# Antibody substitutions against a bacterial ankyrin repeat domain-containing protein

Target sequence: MNRTLVEDFVIYAHSDLDMTKKLLEREPMLINAMMDWGGGDWETALGGASHMGRKDIVGFLLEKGARIDIFCATMMGQLEAVRSFLTLQPKLIDSRGPHGFNLHFHAQLAGNEADRMVEYLQSIKRIELRPNPFAKPPSS

Starting antibody Fv: VH: EVQLVESGGGLVQPGGSLRLSCAASGFRGRLSLENWVRQAPGKGLEWVSWITNLGSNTYYADSVKGRFTISRDNAKNSLSLQMNSLRDEDTAVYYCARTVFGPPIWAISVWGQGTTVTVSS VL: DIQMTQSPSSVSASVGDRVTITCRASQGISEDLAWYQQKPGKAPKFLIYAASNLASGVPSRFSGSGSGTDFTLTISSLQPEDFATYYCLQIFGLAYTFGGGTKVEIK

The site combines a charged patch around target Glu7 and Asp8, an aromatic cluster of His99, Phe101 and Phe105, and a proline-rich loop from Glu128 to Lys136. All structures and binding changes here are computed predictions, not laboratory observations. Numbering runs sequentially along each chain rather than following an antibody scheme.

## 1. Heavy-chain W106P

Problem: What happens when proline replaces this CDR-H3 tryptophan?

Solution: Predicted binding hardly changes, so the start remains the current lead. Tryptophan lies against target Phe101, Phe105 and Arg130, while proline reaches only Arg130. Heavy-chain Leu31 picks up target His51, which may offset the loss.

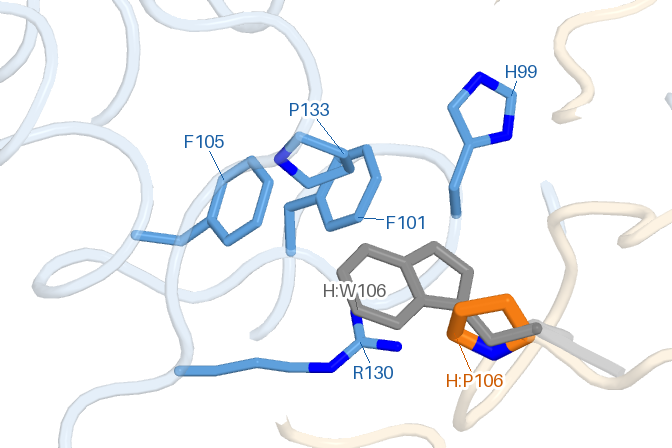
Heavy-chain W106P is shown with the old side chain gray, the new one orange, and target residues including Phe101, Phe105 and Arg130 blue. Only one of the repeated predictions is pictured each time, with dashes for its possible hydrogen bonds; the text counts only contacts that most of the models share.

## 2. Light-chain F92D

Problem: How does aspartate compare with phenylalanine beside target Arg130?

Solution: The modelled interaction gets weaker, and phenylalanine stays. Its ring covers the target loop from Glu128 to Pro131, whereas aspartate only grazes Arg130 and Pro131. A complementary charge apparently cannot replace that broad surface.

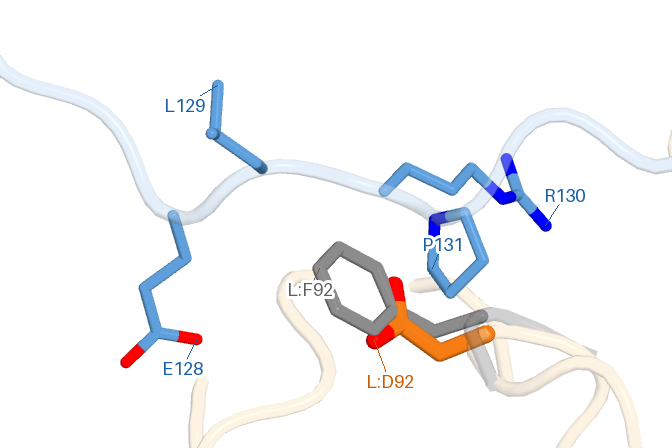
Light-chain F92D appears beside target Glu128 through Pro131.

## 3. Light-chain I91T

Problem: What does a smaller, polar side chain do here in CDR-L3?

Solution: It is predicted to improve binding, and this variant becomes the current lead. Isoleucine has no stable target contact, while threonine hydrogen-bonds through its backbone to target Arg130. Heavy-chain contacts also appear with target His14, Ser15 and His99. Because the bond to Arg130 needs no particular side chain, the benefit may be indirect.

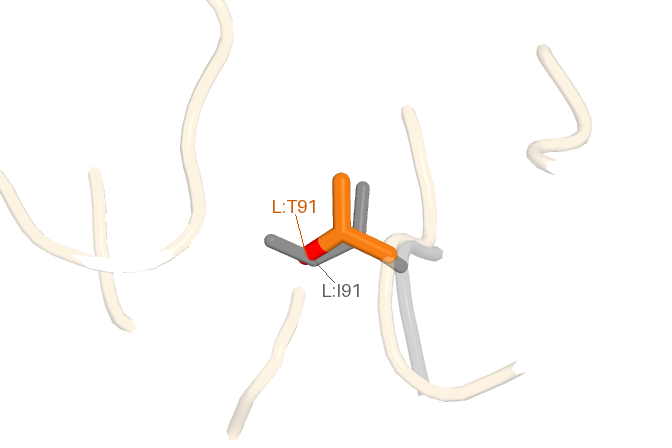
Light-chain I91T is shown with no target residue near enough to draw.

## 4. Heavy-chain R28G/F101T, light-chain L94Y

Problem: What if two side chains shrink while a third grows?

Solution: The modelled interaction gets much weaker, and the variant is dropped. Heavy-chain Gly28 gives up salt bridges to target Glu7 and Asp8, and heavy-chain Thr101 loses target Phe101 and a backbone bond to His99. Light-chain Tyr94 trades target Pro133 for Pro137 and Pro138. Any of these could contribute.

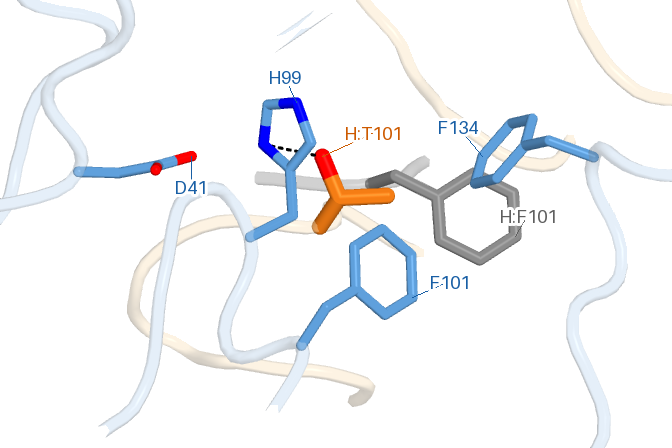
Heavy-chain F101T is drawn with target Asp41, His99, Phe101 and Phe134.

## 5. Light-chain L94I

Problem: Does exchanging leucine for its isomer matter?

Solution: The exchange is predicted to impair binding severely, so leucine stays. Leucine touches target Pro131 and Pro133, isoleucine only Pro131, and the backbone bond from heavy-chain Phe101 to target His99 disappears. Branching nearer the backbone may fit this loop poorly.

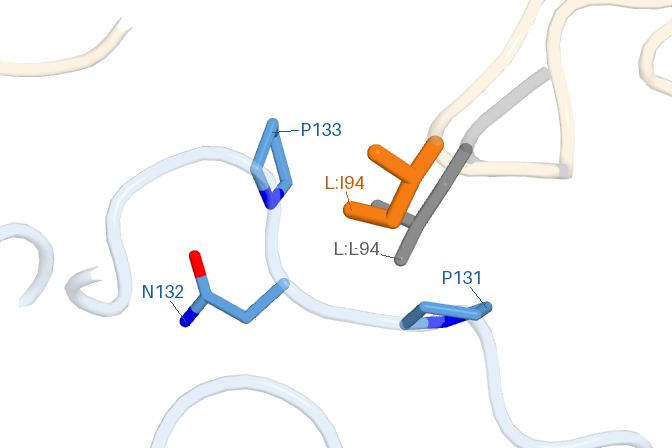
Light-chain L94I sits beside target Pro131, Asn132 and Pro133.

## 6. Heavy-chain T52V

Problem: What follows when a hydroxyl in CDR-H2 becomes a methyl?

Solution: The modelled interaction gets stronger, making this the current lead. Both residues rest against target Phe134, but nonpolar valine plausibly suits the ring better. Nearby, heavy-chain Leu54 gains target His14 and Met52, and heavy-chain Asn57 gains packing against target Phe134.

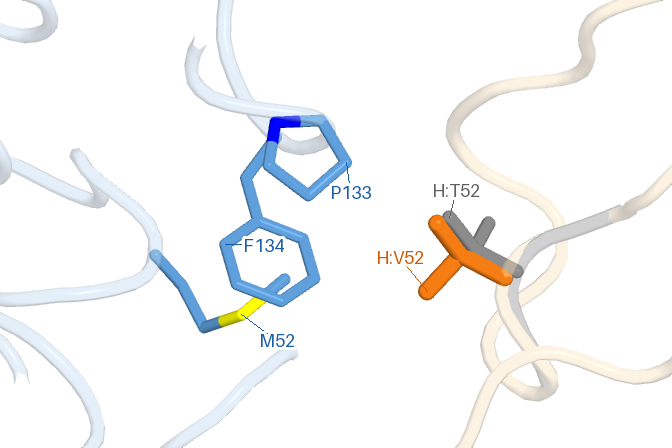
Heavy-chain T52V is shown with target Met52, Pro133 and Phe134.

## 7. Heavy-chain F101G, light-chain Q27H/G28N

Problem: How does removing a CDR-H3 ring combine with two CDR-L1 substitutions?

Solution: Predicted binding stays about level, and the current lead stands. Glycine abandons target His99, Phe101 and Phe134, but heavy-chain Leu31 gains the first two. Light-chain Asn28 settles against target Glu128, which light-chain His27 no longer reaches. The new contacts may compensate for the missing ring.

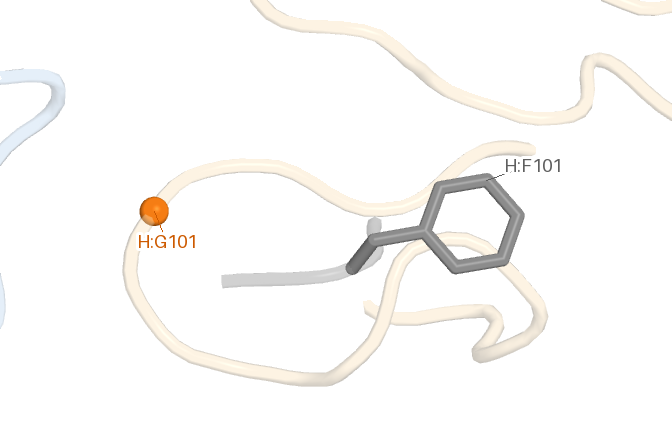
Heavy-chain F101G is shown with the old binder laid onto the new pose and no target residue close enough to draw.

## 8. Heavy-chain G29I, light-chain T91R/L94I

Problem: What do two isoleucines and an arginine do together?

Solution: They are predicted to impair binding greatly, and none is kept. The binder shifts: heavy-chain Arg30 leaves target Trp37 for Glu7 and Asp8, while heavy-chain Arg28 loses its bridge to Asp8. Heavy-chain Ile29 finds no lasting contact, and both light-chain positions keep theirs. L94I is a suspect, given variant 5, but is not isolated here.

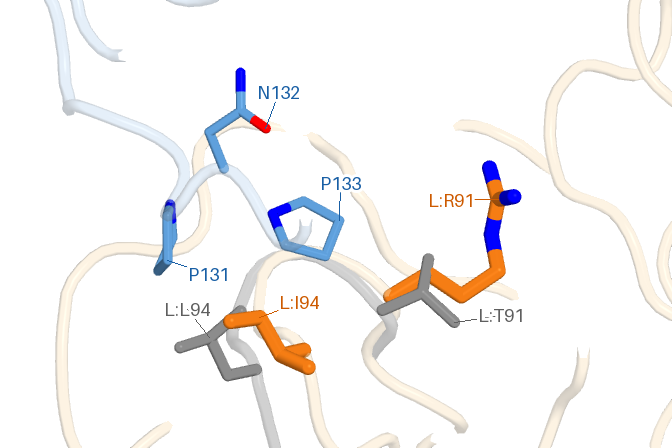
Light-chain T91R/L94I appears with target Pro131, Asn132 and Pro133.

## 9. Heavy-chain N57M

Problem: What if methionine replaces a hydrogen-bonding asparagine?

Solution: The modelled interaction is essentially unchanged, and asparagine stays. Its bonds to the target backbone at Pro133 and Ala135, and its packing against Phe134, give way to contact with Pro137. This looks like an even trade.

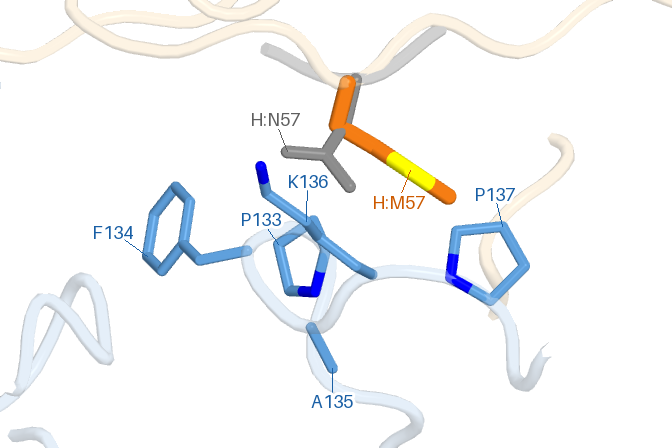
Heavy-chain N57M lies alongside target Pro133 through Pro137.

## 10. Heavy-chain V100K/S109D, light-chain D32E

Problem: What comes of adding two charges to CDR-H3 and lengthening an acid in CDR-L1?

Solution: The combination is predicted to improve binding and becomes the current lead. Light-chain Glu32 keeps aspartate's packing and salt bridge with target Arg130. Neither heavy-chain position holds a target contact before or after. Elsewhere, heavy-chain Leu31 gains target Phe101, and heavy-chain Pro103 gains target His99. These contacts do not reveal which substitution helps.

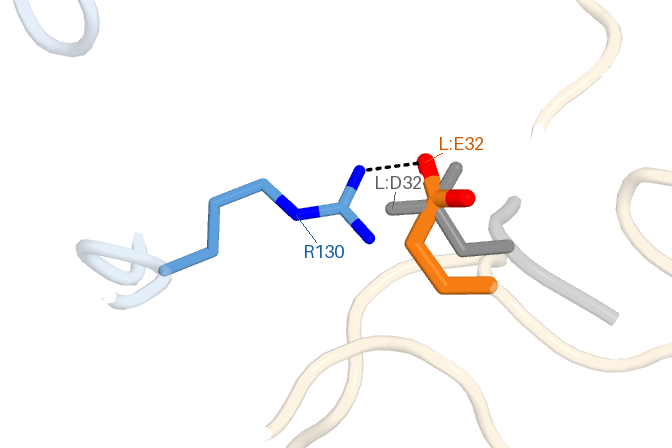
Light-chain D32E is drawn with target Arg130.

## 11. Heavy-chain F101Y

Problem: What does adding a hydroxyl to this ring do?

Solution: The modelled interaction weakens, so phenylalanine remains. Tyrosine keeps target Phe101 and Phe134 but loses His99. Since glycine is tolerated in variant 7, the cost may lie in accommodating the hydroxyl more than in lost contact.

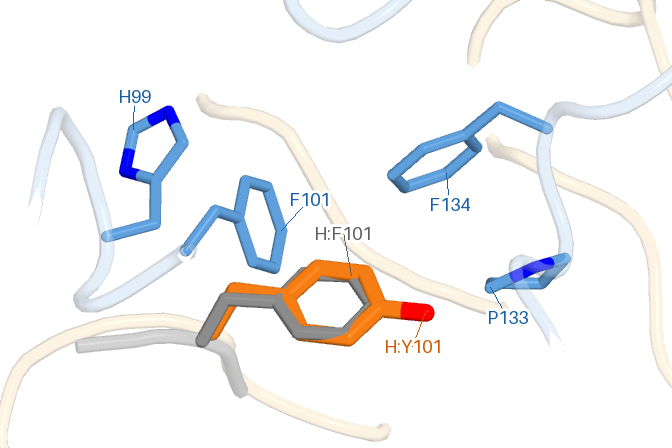
Heavy-chain F101Y sits among target His99, Phe101, Pro133 and Phe134.

## 12. Heavy-chain L31P

Problem: How does proline fare in place of this CDR-H1 leucine?

Solution: It is predicted to impair binding and is set aside. Proline retains target His14 and Phe134 and exchanges Phe101 for His51 and His99. Heavy-chain Asn57, Phe101 and Pro103 each lose a contact, suggesting that a constrained backbone disturbs neighbouring loops.

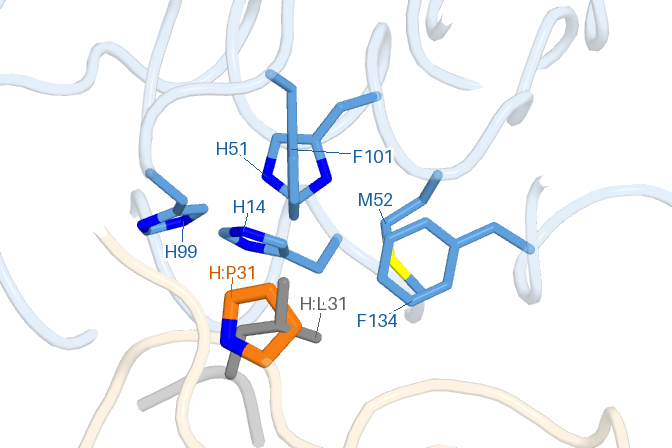
Heavy-chain L31P is shown with target residues including His14, His51, His99, Phe101 and Phe134.

## 13. Heavy-chain G29L/L31W, light-chain G28I

Problem: What if three positions gain hydrophobic bulk?

Solution: The modelled interaction becomes far weaker, and the current lead holds. Heavy-chain Trp31 meets target Glu7 instead of His14, Phe101 and Phe134, perhaps because it is too large for leucine's space. Heavy-chain Leu29 has no stable partner, light-chain Ile28 touches target Glu128, and heavy-chain Arg30 loses its bridge to target Asp41. The individual effects cannot be separated.

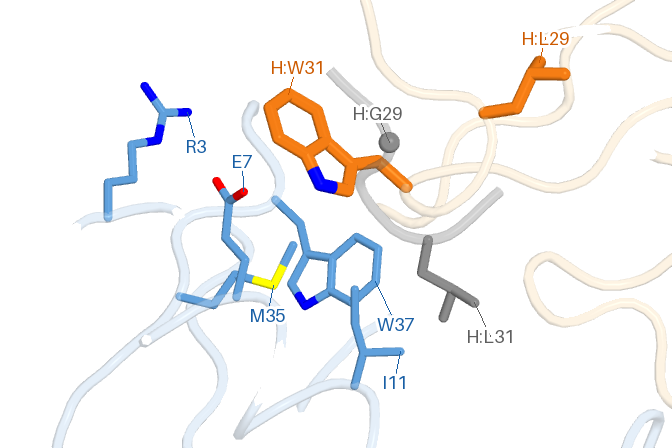
Heavy-chain G29L/L31W appears near target Glu7, Ile11 and Trp37, with the old binder laid onto the new pose.

## 14. Heavy-chain R30K

Problem: Does it matter which basic residue sits here?

Solution: Predicted binding is much the same, and arginine stays. Lysine preserves the salt bridge to target Asp41 and the packing against Trp37, losing a bond to the Trp37 backbone but adding His99. Either long, positive side chain seems to serve.

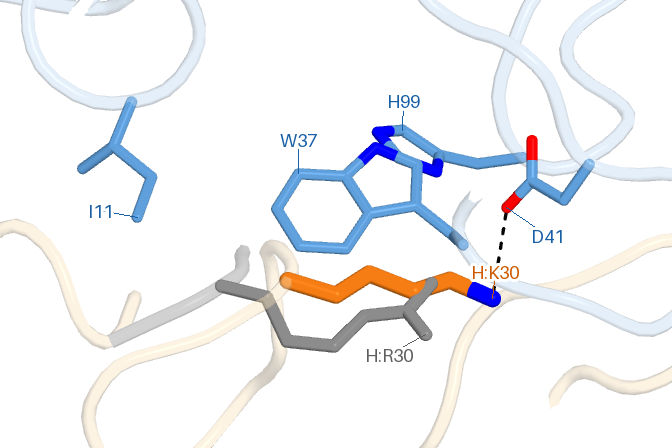
Heavy-chain R30K is drawn with target Ile11, Trp37, Asp41 and His99.

## 15. Heavy-chain G29Y/R30G/P103Q

Problem: What happens when CDR-H1 gains a ring and loses a charge while CDR-H3 gains glutamine?

Solution: Together these are predicted to impair binding, and none is carried forward. Heavy-chain Tyr29 reaches target Glu7, Ile11 and Trp37, but the adjacent glycine only brushes Trp37 and cannot bridge to Asp41. Heavy-chain Gln103 trades target Asp41 and His99 for Arg96. Losing both Asp41 contacts may outweigh the new packing.

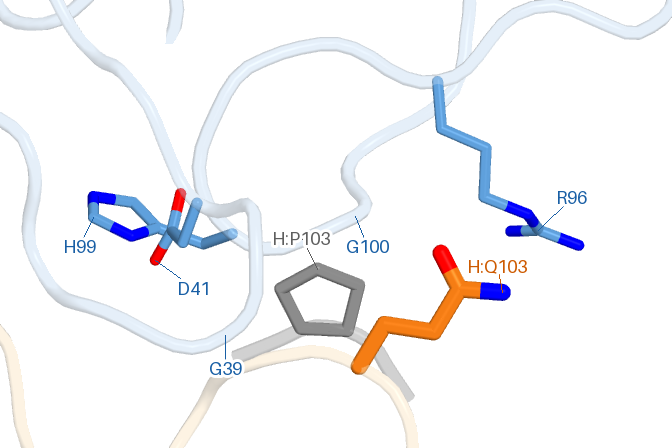
Heavy-chain P103Q is shown near target Asp41, Arg96 and His99.

## 16. Heavy-chain W106F, light-chain T91I/L94F

Problem: How do two phenylalanines fare alongside a restored isoleucine?

Solution: The modelled interaction gets weaker, leaving the current lead in place. Heavy-chain Phe106 keeps target Arg130 but loses Phe101, Phe105 and Pro133. Light-chain Ile91 retains the backbone bond to target Arg130, and light-chain Phe94 adds target Asn132 and Pro138. Reversing variant 3 may contribute, though no substitution is isolated.

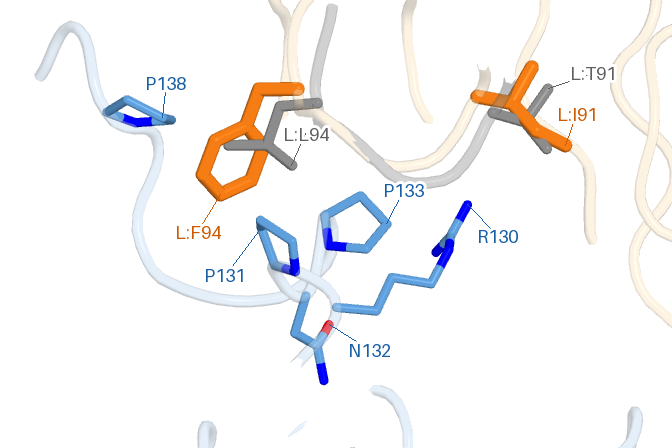
Light-chain T91I/L94F is drawn with target Arg130, Pro131, Asn132, Pro133 and Pro138.

## The final design and what the target wants

The best design is variant 10, carrying heavy-chain T52V/V100K/S109D and light-chain D32E/I91T. It is predicted to bind far better than the start, with a confidently modelled interface.

Final sequence: VH: EVQLVESGGGLVQPGGSLRLSCAASGFRGRLSLENWVRQAPGKGLEWVSWIVNLGSNTYYADSVKGRFTISRDNAKNSLSLQMNSLRDEDTAVYYCARTKFGPPIWAIDVWGQGTTVTVSS VL: DIQMTQSPSSVSASVGDRVTITCRASQGISEELAWYQQKPGKAPKFLIYAASNLASGVPSRFSGSGSGTDFTLTISSLQPEDFATYYCLQTFGLAYTFGGGTKVEIK

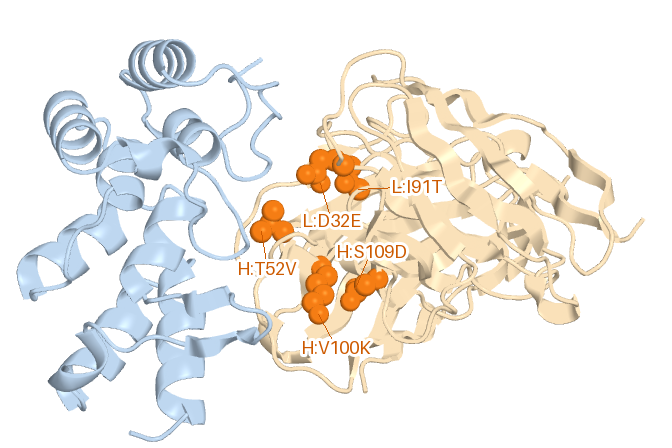
The final complex shows the target in pale blue and the binder in pale orange, with side chains that differ from the start as orange spheres.

Along the target's proline-rich loop, the predictions favor closely fitting nonpolar side chains: light-chain Phe92 across target Glu128 to Pro131, light-chain Leu94 against target Pro131 and Pro133, and heavy-chain Val52 against target Phe134. They also favor light-chain Thr91. Light-chain Glu32 supplies an acid for target Arg130, though it is tested only in combination with heavy-chain Lys100 and Asp109.

Elsewhere, the preferred models place heavy-chain Leu31 against the target's aromatic rings, heavy-chain Arg28 near target Asp8, and arginine or lysine at heavy-chain position 30 near target Asp41. Heavy-chain positions 57 and 106 each tolerate a very different residue without predicted gain.

The predictions argue against aspartate at light-chain 92, isoleucine at light-chain 94, proline and probably tryptophan at heavy-chain 31, and tyrosine at heavy-chain 101. At light-chain 94 and heavy-chain 101, they favor the starting residue even over a close chemical relative.